The target was a DRBM domain-containing protein from Rotaria: MQQASPIKVINDLARRNKIFVEYRLEKESGPAHAKIYTVRLYVGDKDYVGTERSIKLAQRAAAQLALDDHRNLLITNNYDQDISQTNGKIYS

The starting antibody Fv, numbered sequentially along each chain, was: VH: QVQLLQGGAGLLKPSETLSLTCAVYGGSVSDFYWSWIRQPPGKGLEWIGEIFSKGYAFYNPSLESRISISVDTSKNQVFLRVRFVTAADTAVYFCSGVGRGELSPYDREIWGQGTMVTVSS VL: DIVMTQSPLSLPVTPGEPASISCRSSQSLLHPSGVNSIVWYLQKPGQAPHLLIYLGSSRASGVPGRFSGSGSGTDFTLKISRVEVEDVGVYYCMQTFQRLKTFGQGTKLEIK

A model of the two together, with the target as the first chain:
Amino acid sequence: MQQASPIKVINDLARRNKIFVEYRLEKESGPAHAKIYTVRLYVGDKDYVGTERSIKLAQRAAAQLALDDHRNLLITNNYDQDISQTNGKIYS
Amino acid sequence: QVQLLQGGAGLLKPSETLSLTCAVYGGSVSDFYWSWIRQPPGKGLEWIGEIFSKGYAFYNPSLESRISISVDTSKNQVFLRVRFVTAADTAVYFCSGVGRGELSPYDREIWGQGTMVTVSS
Amino acid sequence: DIVMTQSPLSLPVTPGEPASISCRSSQSLLHPSGVNSIVWYLQKPGQAPHLLIYLGSSRASGVPGRFSGSGSGTDFTLKISRVEVEDVGVYYCMQTFQRLKTFGQGTKLEIK
């Protein structure tokens, strides 16, 4: 049985609990053949930062940190009961 | 190359609503993550809030009940509204954008020149 | 909230001399990945702030090499190896570790 990627697991968890998720590239560094990427993952009111040799690997590393910290995501869910409309409002 | 032109009312009475705009020229409002920052005269900087893709916004909790930030892609503008202003809201207000995409987004950080807002007594 | 404390608040310098500005956070800004979520800004007189350093030590594009950022955890330093007249203004650190961003009080760098 194949395990789901941390990216998929975090996205599914956030969707089920109505938590905001976004990945942001923050840095690209190093020579052309050995680039290093820093990605910030926003999950609710928490941030996780991954640094890896590709954007996808950095996203996966950040998502794994969020999974390792899943108890804080549950705390974010409790906060979500208060003011999901106050933070993360959708404007058109 | 990308330029920001800030607009909106500069003199308000207490309890009025502050409405500010940040118009984007030479680029698309969708190419940036947007923040608002303010600075009372002679004082330091205070972060007001940010808006992410799909219209998600996060606000400074101390101001959260009175603030809204929005983006209008058809007008290519970012907006800030602050309701029920008091003298404590007197400040220069800045909009700031950080570039999106595979290039380092901080190499594409841009700021407006600021809008002075005075709330009278 | 993470409190950012700068010192000194006023820094008179002679052109050509080095300058050093300290910023201390009330909690660690270090991520498990090894990066620190802190940025440095300069606000020149009459202007908006502009970015100098991000992620603790990364110099923004177009920023002169005389500027450097260092430190980790709770203690951070911005250094100017040789101050020039154009460097006058107020320097701010800002933490980006939490969603709620907070600035230091600012350090006014002046030519004496």

All structures and outcomes here came from computational prediction, and none was measured in a laboratory.

## Candidate 1

Heavy Y33K, Y56K and Y106R replaced tyrosines with positively charged residues. Y33 had hydrogen-bonded to target E22 and rested on R24, Y56 had lain against target F20, and Y106 had hydrogen-bonded to target R24 and touched E26.

The sequence containing these mutations was predicted to bind far more loosely than the baseline, the starting design. No reliable pose emerged. Losing aromatic surface while bringing positive charge near target R24 was a plausible cause.

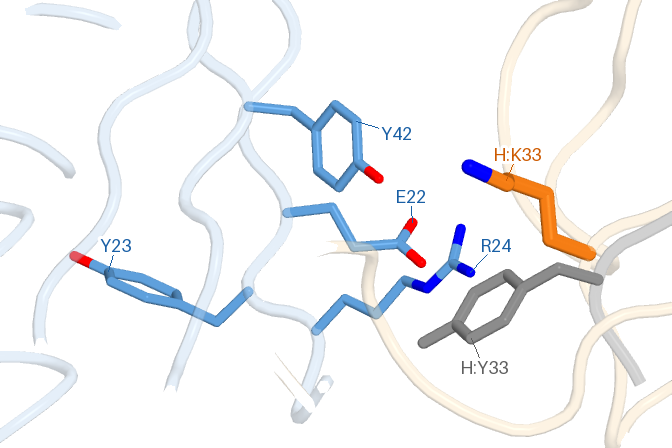
Heavy Y33K, overlaid on the earlier pose near target E22 and R24, with the old side chain gray, the new one orange and target residues blue. The close-ups each come from a single predicted structure, whose polar contacts are dashed; the text follows the consensus of the predictions, so the two can differ.

## Candidate 2

Heavy S53L and Y56F came with light V35A. S53 had hydrogen-bonded to target E22 through both backbone and side chain, Y56 had touched target F20, and V35 had met target V49.

This binder was predicted to underperform the baseline badly, and its placement was uncertain. Leucine cannot offer serine's hydroxyl and alanine covers less surface than valine, so either loss may have mattered.

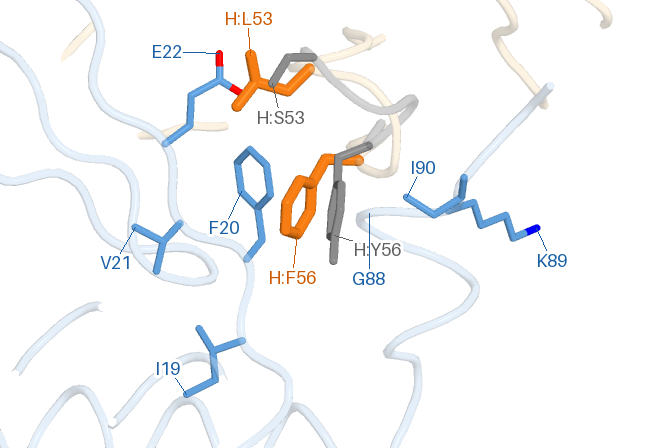
Heavy Y56F and S53L, overlaid on the earlier pose near target F20 and E22.

## Candidate 3

Heavy Y59V changed a residue with no consistent target contact, and light P32W replaced a proline resting on target L65.

Carrying both, the binder was expected to bind much worse. Without a dependable pose the cause stayed unclear, though tryptophan could have crowded the site or reshaped CDR-L1.

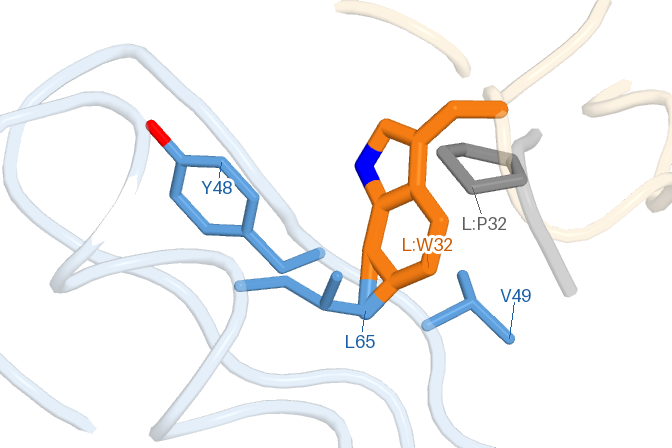
Light P32W near target V49 and L65.

## Candidate 4

Heavy Y56R, V98R and E102S altered the contact with target F20 and marginal contacts with target R24 and L25, respectively.

According to the prediction, they made the binder worse at holding the target, and left its pose unresolved. All three raised the net positive charge, perhaps unfavorably near target R24.

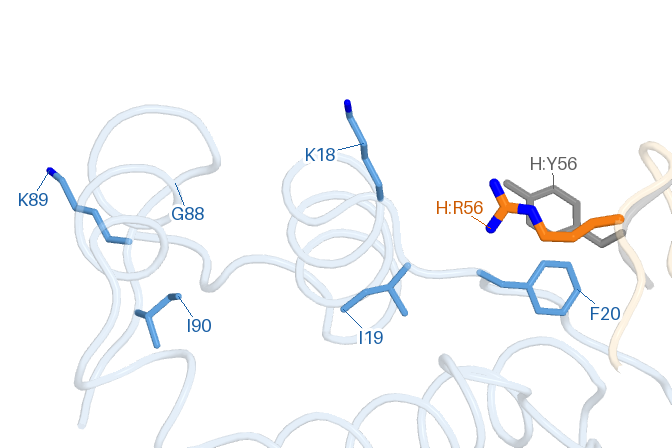
Heavy Y56R near target F20 and K89.

## Candidate 5

Heavy Y33F removed the hydroxyl that had bonded to target E22, while light V35A shortened the side chain against target V49.

Given this pair, the model expected greatly diminished binding and found no convincing pose. The small deletions may have cost polar and hydrophobic contact together.

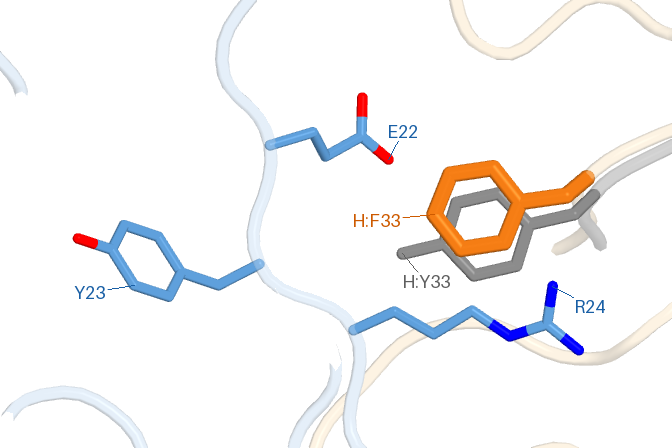
Heavy Y33F, overlaid on the earlier pose near target E22 and R24.

## Candidate 6

Heavy Y56K replaced the ring against target F20, and heavy Y59H changed a residue without a stable target partner.

This sequence was predicted to bind more loosely, with no trustworthy placement. Lysine was probably a poor neighbor for a phenyl ring, although its effect was not isolated.

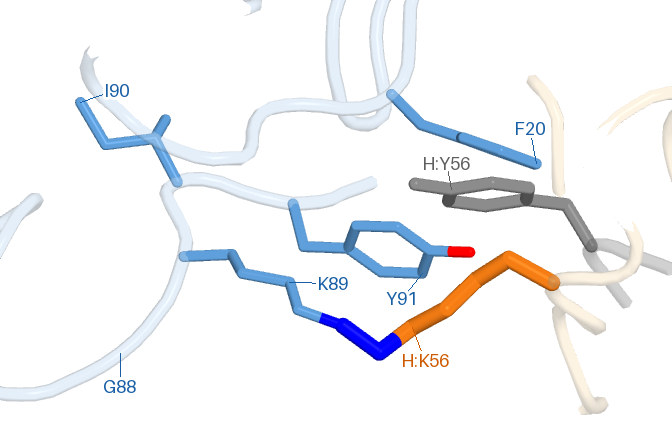
Heavy Y56K near target F20 and K89.

## Candidate 7

Heavy Y56Q and light S58N introduced amides. Y56 had touched target F20, and S58 had leaned on and hydrogen-bonded to target K27.

The binder was predicted to underperform the baseline. Both new residues kept those interactions, so the contacts did not explain the decline.

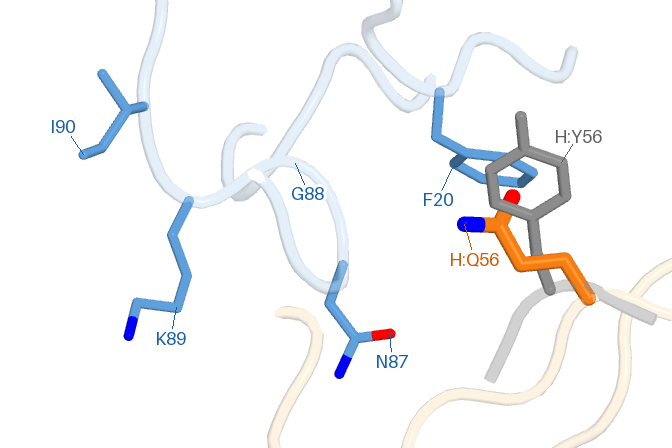
Heavy Y56Q near target F20.

## Candidate 8

Heavy Y56V, V98L and S104P introduced nonpolar side chains. Y56 had lain against target F20, V98 had grazed target R24, and S104 had brushed target E26 and K27.

Carrying these, the binder was predicted to bind better, and it became the baseline. V56 still met target F20, L98 still grazed R24, and P104 lightly touched E26 and E28. With contacts so similar, a compact hydrophobic fit at position 56 or a stiffer CDR-H3 were only possible explanations.

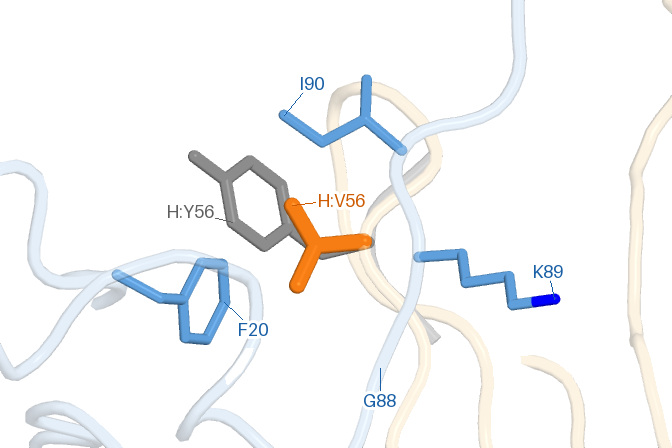
Heavy Y56V near target F20.

## Candidate 9

Heavy Y33F was paired with heavy Y59N. In this baseline, Y33 rested on target R24, and Y59 skimmed target N87 and Y91.

According to the prediction, the pair made the binder far worse at holding the target, with no settled pose. This second setback involving Y33F suggested that the hydroxyl mattered, although its bond to target E22 was not evident in this baseline.

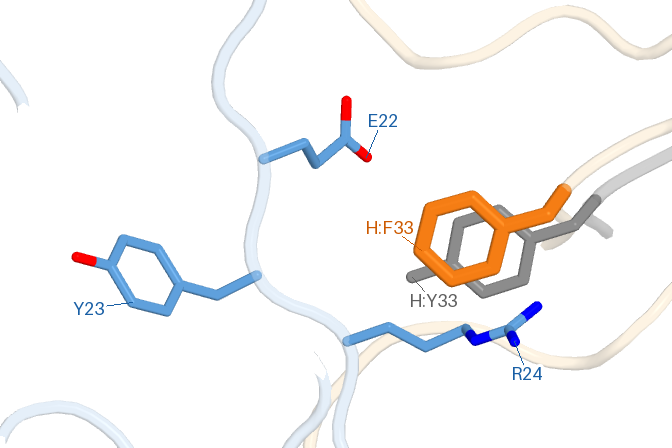
Heavy Y33F near target E22 and R24.

## Candidate 10

Heavy K54S shortened a residue that had grazed target I90 and Y91. Light S37D put an acid where serine had hydrogen-bonded to target R40.

Given these mutations, the model expected improved binding, and both were carried forward. D37 formed a salt bridge with target R40, while S54 brushed target F20. The charge pairing may have outweighed D37's closeness to the acidic target D47, and the loss of bonds from heavy E50 to target R24 and light T96 to target R40.

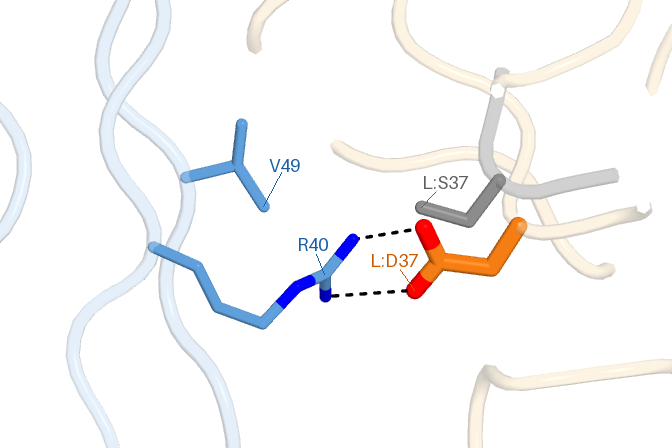
Light S37D near target R40 and V49.

## Candidate 11

Light D37W replaced the salt-bridge partner of target R40, and light Y54D replaced a framework ring lying on target K27.

This sequence was predicted to bind far more loosely. W37 spread over target E26, R40 and V49, D54 scarcely reached K27, and the pose shifted, costing heavy P105 its contacts with target L25 and E26. Added bulk apparently could not replace the charge pair and the ring against lysine.

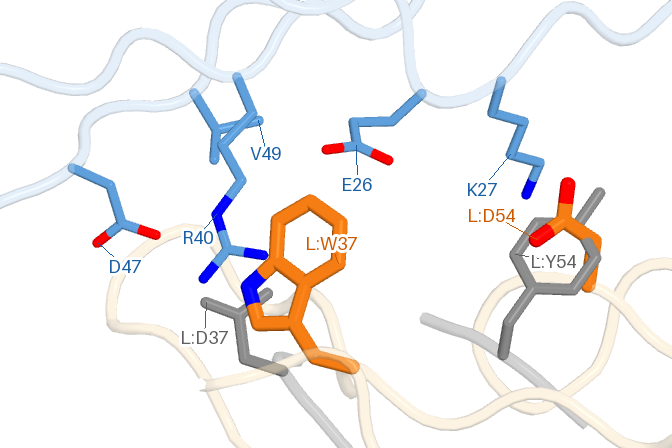
Light D37W and Y54D near target E26, K27 and R40.

## Candidate 12

Heavy Y33N, F52I and A57F came together. Y33 had engaged target E22 and R24, F52 had sat against target F20, E22 and Y42, and A57 had grazed target N87 and K89.

The binder was predicted to fall far short of the baseline. N33 bonded to target E22 but left R24, I52 lost Y42, and F57 met G88 and K89. Light S33 and R99 also lost their bonds to target V49 and D47. The original rings probably supplied coverage that smaller residues could not.

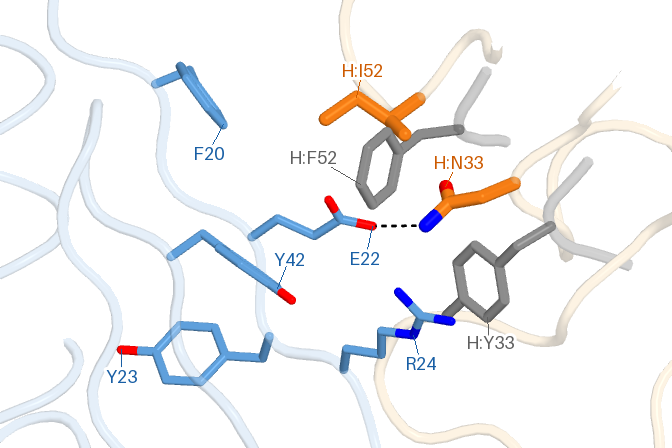
Heavy F52I and Y33N near target F20, E22, R24 and Y42.

## Candidate 13

Heavy P105V replaced a proline lying on target L25 and E26. Light S57D changed a residue with no regular target contact.

Carrying both, the binder was expected to bind better, and it became the baseline. V105 rested on target R24 and made a backbone-to-backbone hydrogen bond with L25, while heavy P104 settled against target K27. Unlike proline, valine has a backbone NH, which likely helped CDR-H3 pair with the target strand. D57 barely reached target K27 but may have added electrostatic attraction.

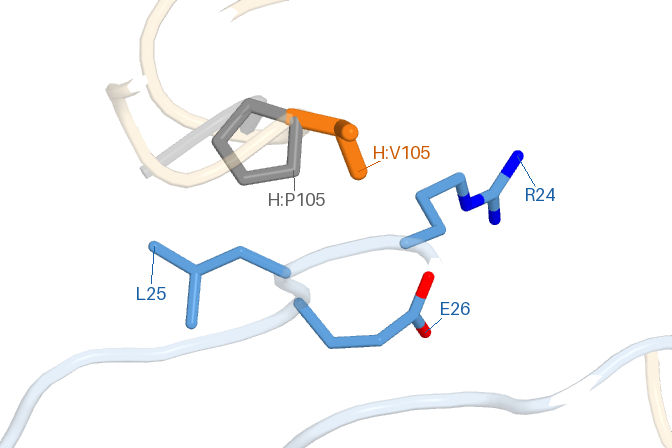
Heavy P105V near target R24, L25 and E26.

## Candidate 14

Light S33M and D37Y enlarged residues that had hydrogen-bonded to the backbone of target V49 and paired with target R40, respectively.

According to the prediction, they made the binder worse at holding the target. M33 touched target T51, and Y37 bonded to target E26 while covering R40 and V49. Despite new bonds elsewhere, giving up the original polar interactions seemed to cost more.

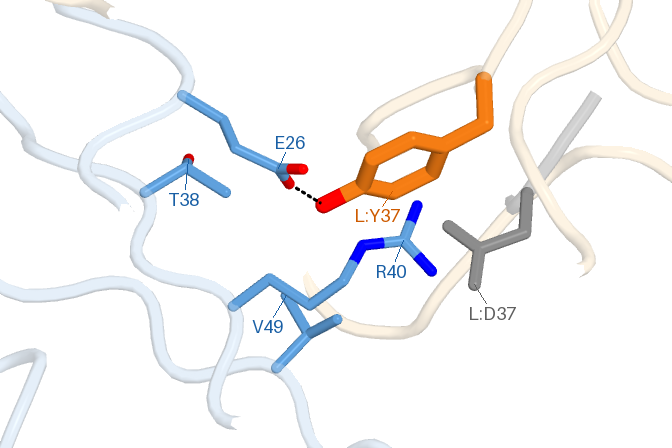
Light D37Y near target E26, R40 and V49.

## Candidate 15

Heavy P104K and V105L changed CDR-H3, where P104 had lain on target L25 and K27, and V105 had touched target R24 and bonded to the L25 backbone.

Given this pair, the model expected diminished binding. Those contacts survived, K104 added a salt bridge to target E28, and L105 reached E26. However, heavy R100 and light R99 lost their salt bridges to target E22 and D47, perhaps because a looser, bulkier loop seated differently.

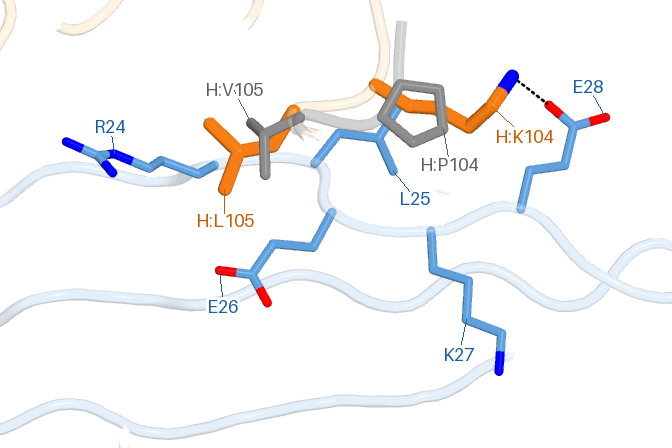
Heavy P104K and V105L near target R24, L25 and E28.

## Candidate 16

Heavy L103P changed a residue grazing target L25, and light H31R replaced a histidine against target V49.

This sequence was predicted to bind about as tightly as the baseline, which was retained. P103 remained peripheral. R31 kept the target V49 contact and formed a salt bridge with D47, but sat near the positive R40, while light R99 lost its own bridge to target D47. One charge pair apparently just replaced another.

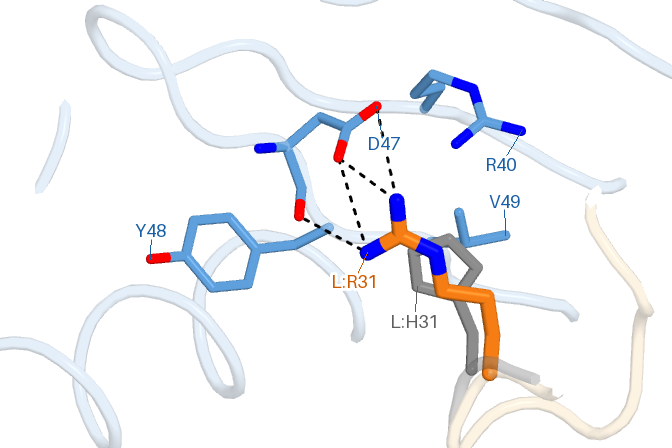
Light H31R near target R40, D47 and V49.

## Candidate 17

Heavy V105I enlarged the residue against target R24 and L25, and light D37N neutralized the partner of target R40.

The binder was predicted to underperform the baseline. I105 kept the backbone bond and reached target E26, while N37 held target R40 by only a hydrogen bond. Heavy R100 and light R99 again lost their salt bridges. Both the missing charge and the extra bulk may have contributed.

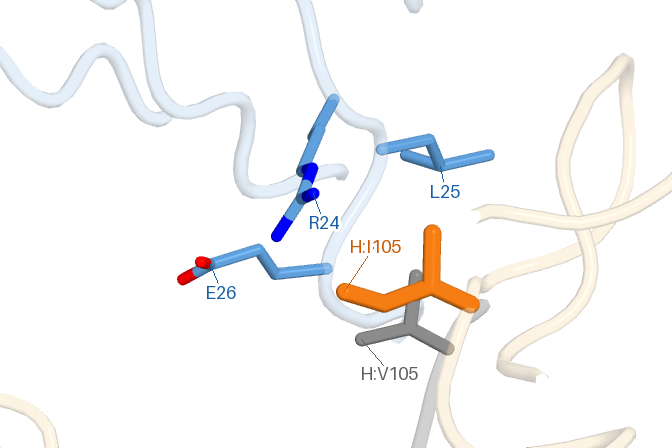
Heavy V105I near target R24, L25 and E26.

## What the predictions favored

Candidate 13 was the best overall, with a confidently modelled interface and predicted binding far better than the start. It carried heavy K54S, Y56V, V98L, S104P and P105V, with light S37D and S57D.

Its sequence was: VH: QVQLLQGGAGLLKPSETLSLTCAVYGGSVSDFYWSWIRQPPGKGLEWIGEIFSSGVAFYNPSLESRISISVDTSKNQVFLRVRFVTAADTAVYFCSGLGRGELPVYDREIWGQGTMVTVSS VL: DIVMTQSPLSLPVTPGEPASISCRSSQSLLHPSGVNDIVWYLQKPGQAPHLLIYLGDSRASGVPGRFSGSGSGTDFTLKISRVEVEDVGVYYCMQTFQRLKTFGQGTKLEIK

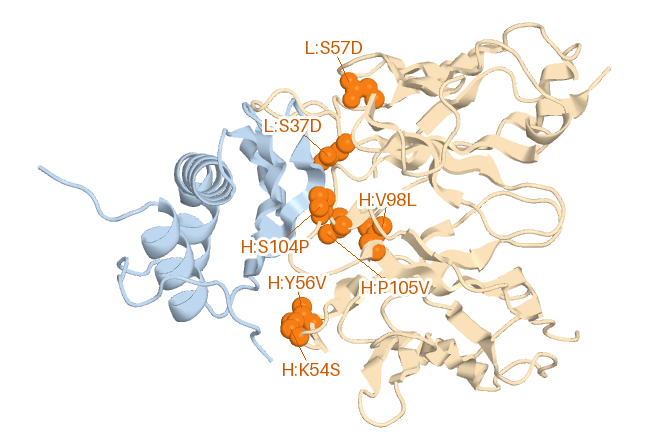
The final complex, with the target pale blue, the binder pale orange and side chains that differ from the start as orange spheres.

Because mutations always came in groups, individual preferences remained inferences. On the heavy chain, the predictions favored Y33 against target E22 and R24, aromatic F52 against target F20 and Y42, and nonpolar V56 and F58 beside target F20. In CDR-H3, they favored proline at 104 followed by a compact valine bonding to the target L25 backbone, with Y106 on target E26.

On the light chain, they favored a small acid at 37 facing target R40, and H31, S33 and V35 around target V49, with the serine bonding to its backbone. Y54, L55 and S58 enclosed target K27. The arginines at heavy 100 and light 99 paired with target E22 and D47.

The predictions disfavored candidates that replaced heavy Y33, put polar or positive residues at heavy 56, went larger than valine at heavy 105, or made light 37 bulky or neutral again. New contacts brought no predicted gain when they came at the expense of the salt bridges to target E22, R40 or D47.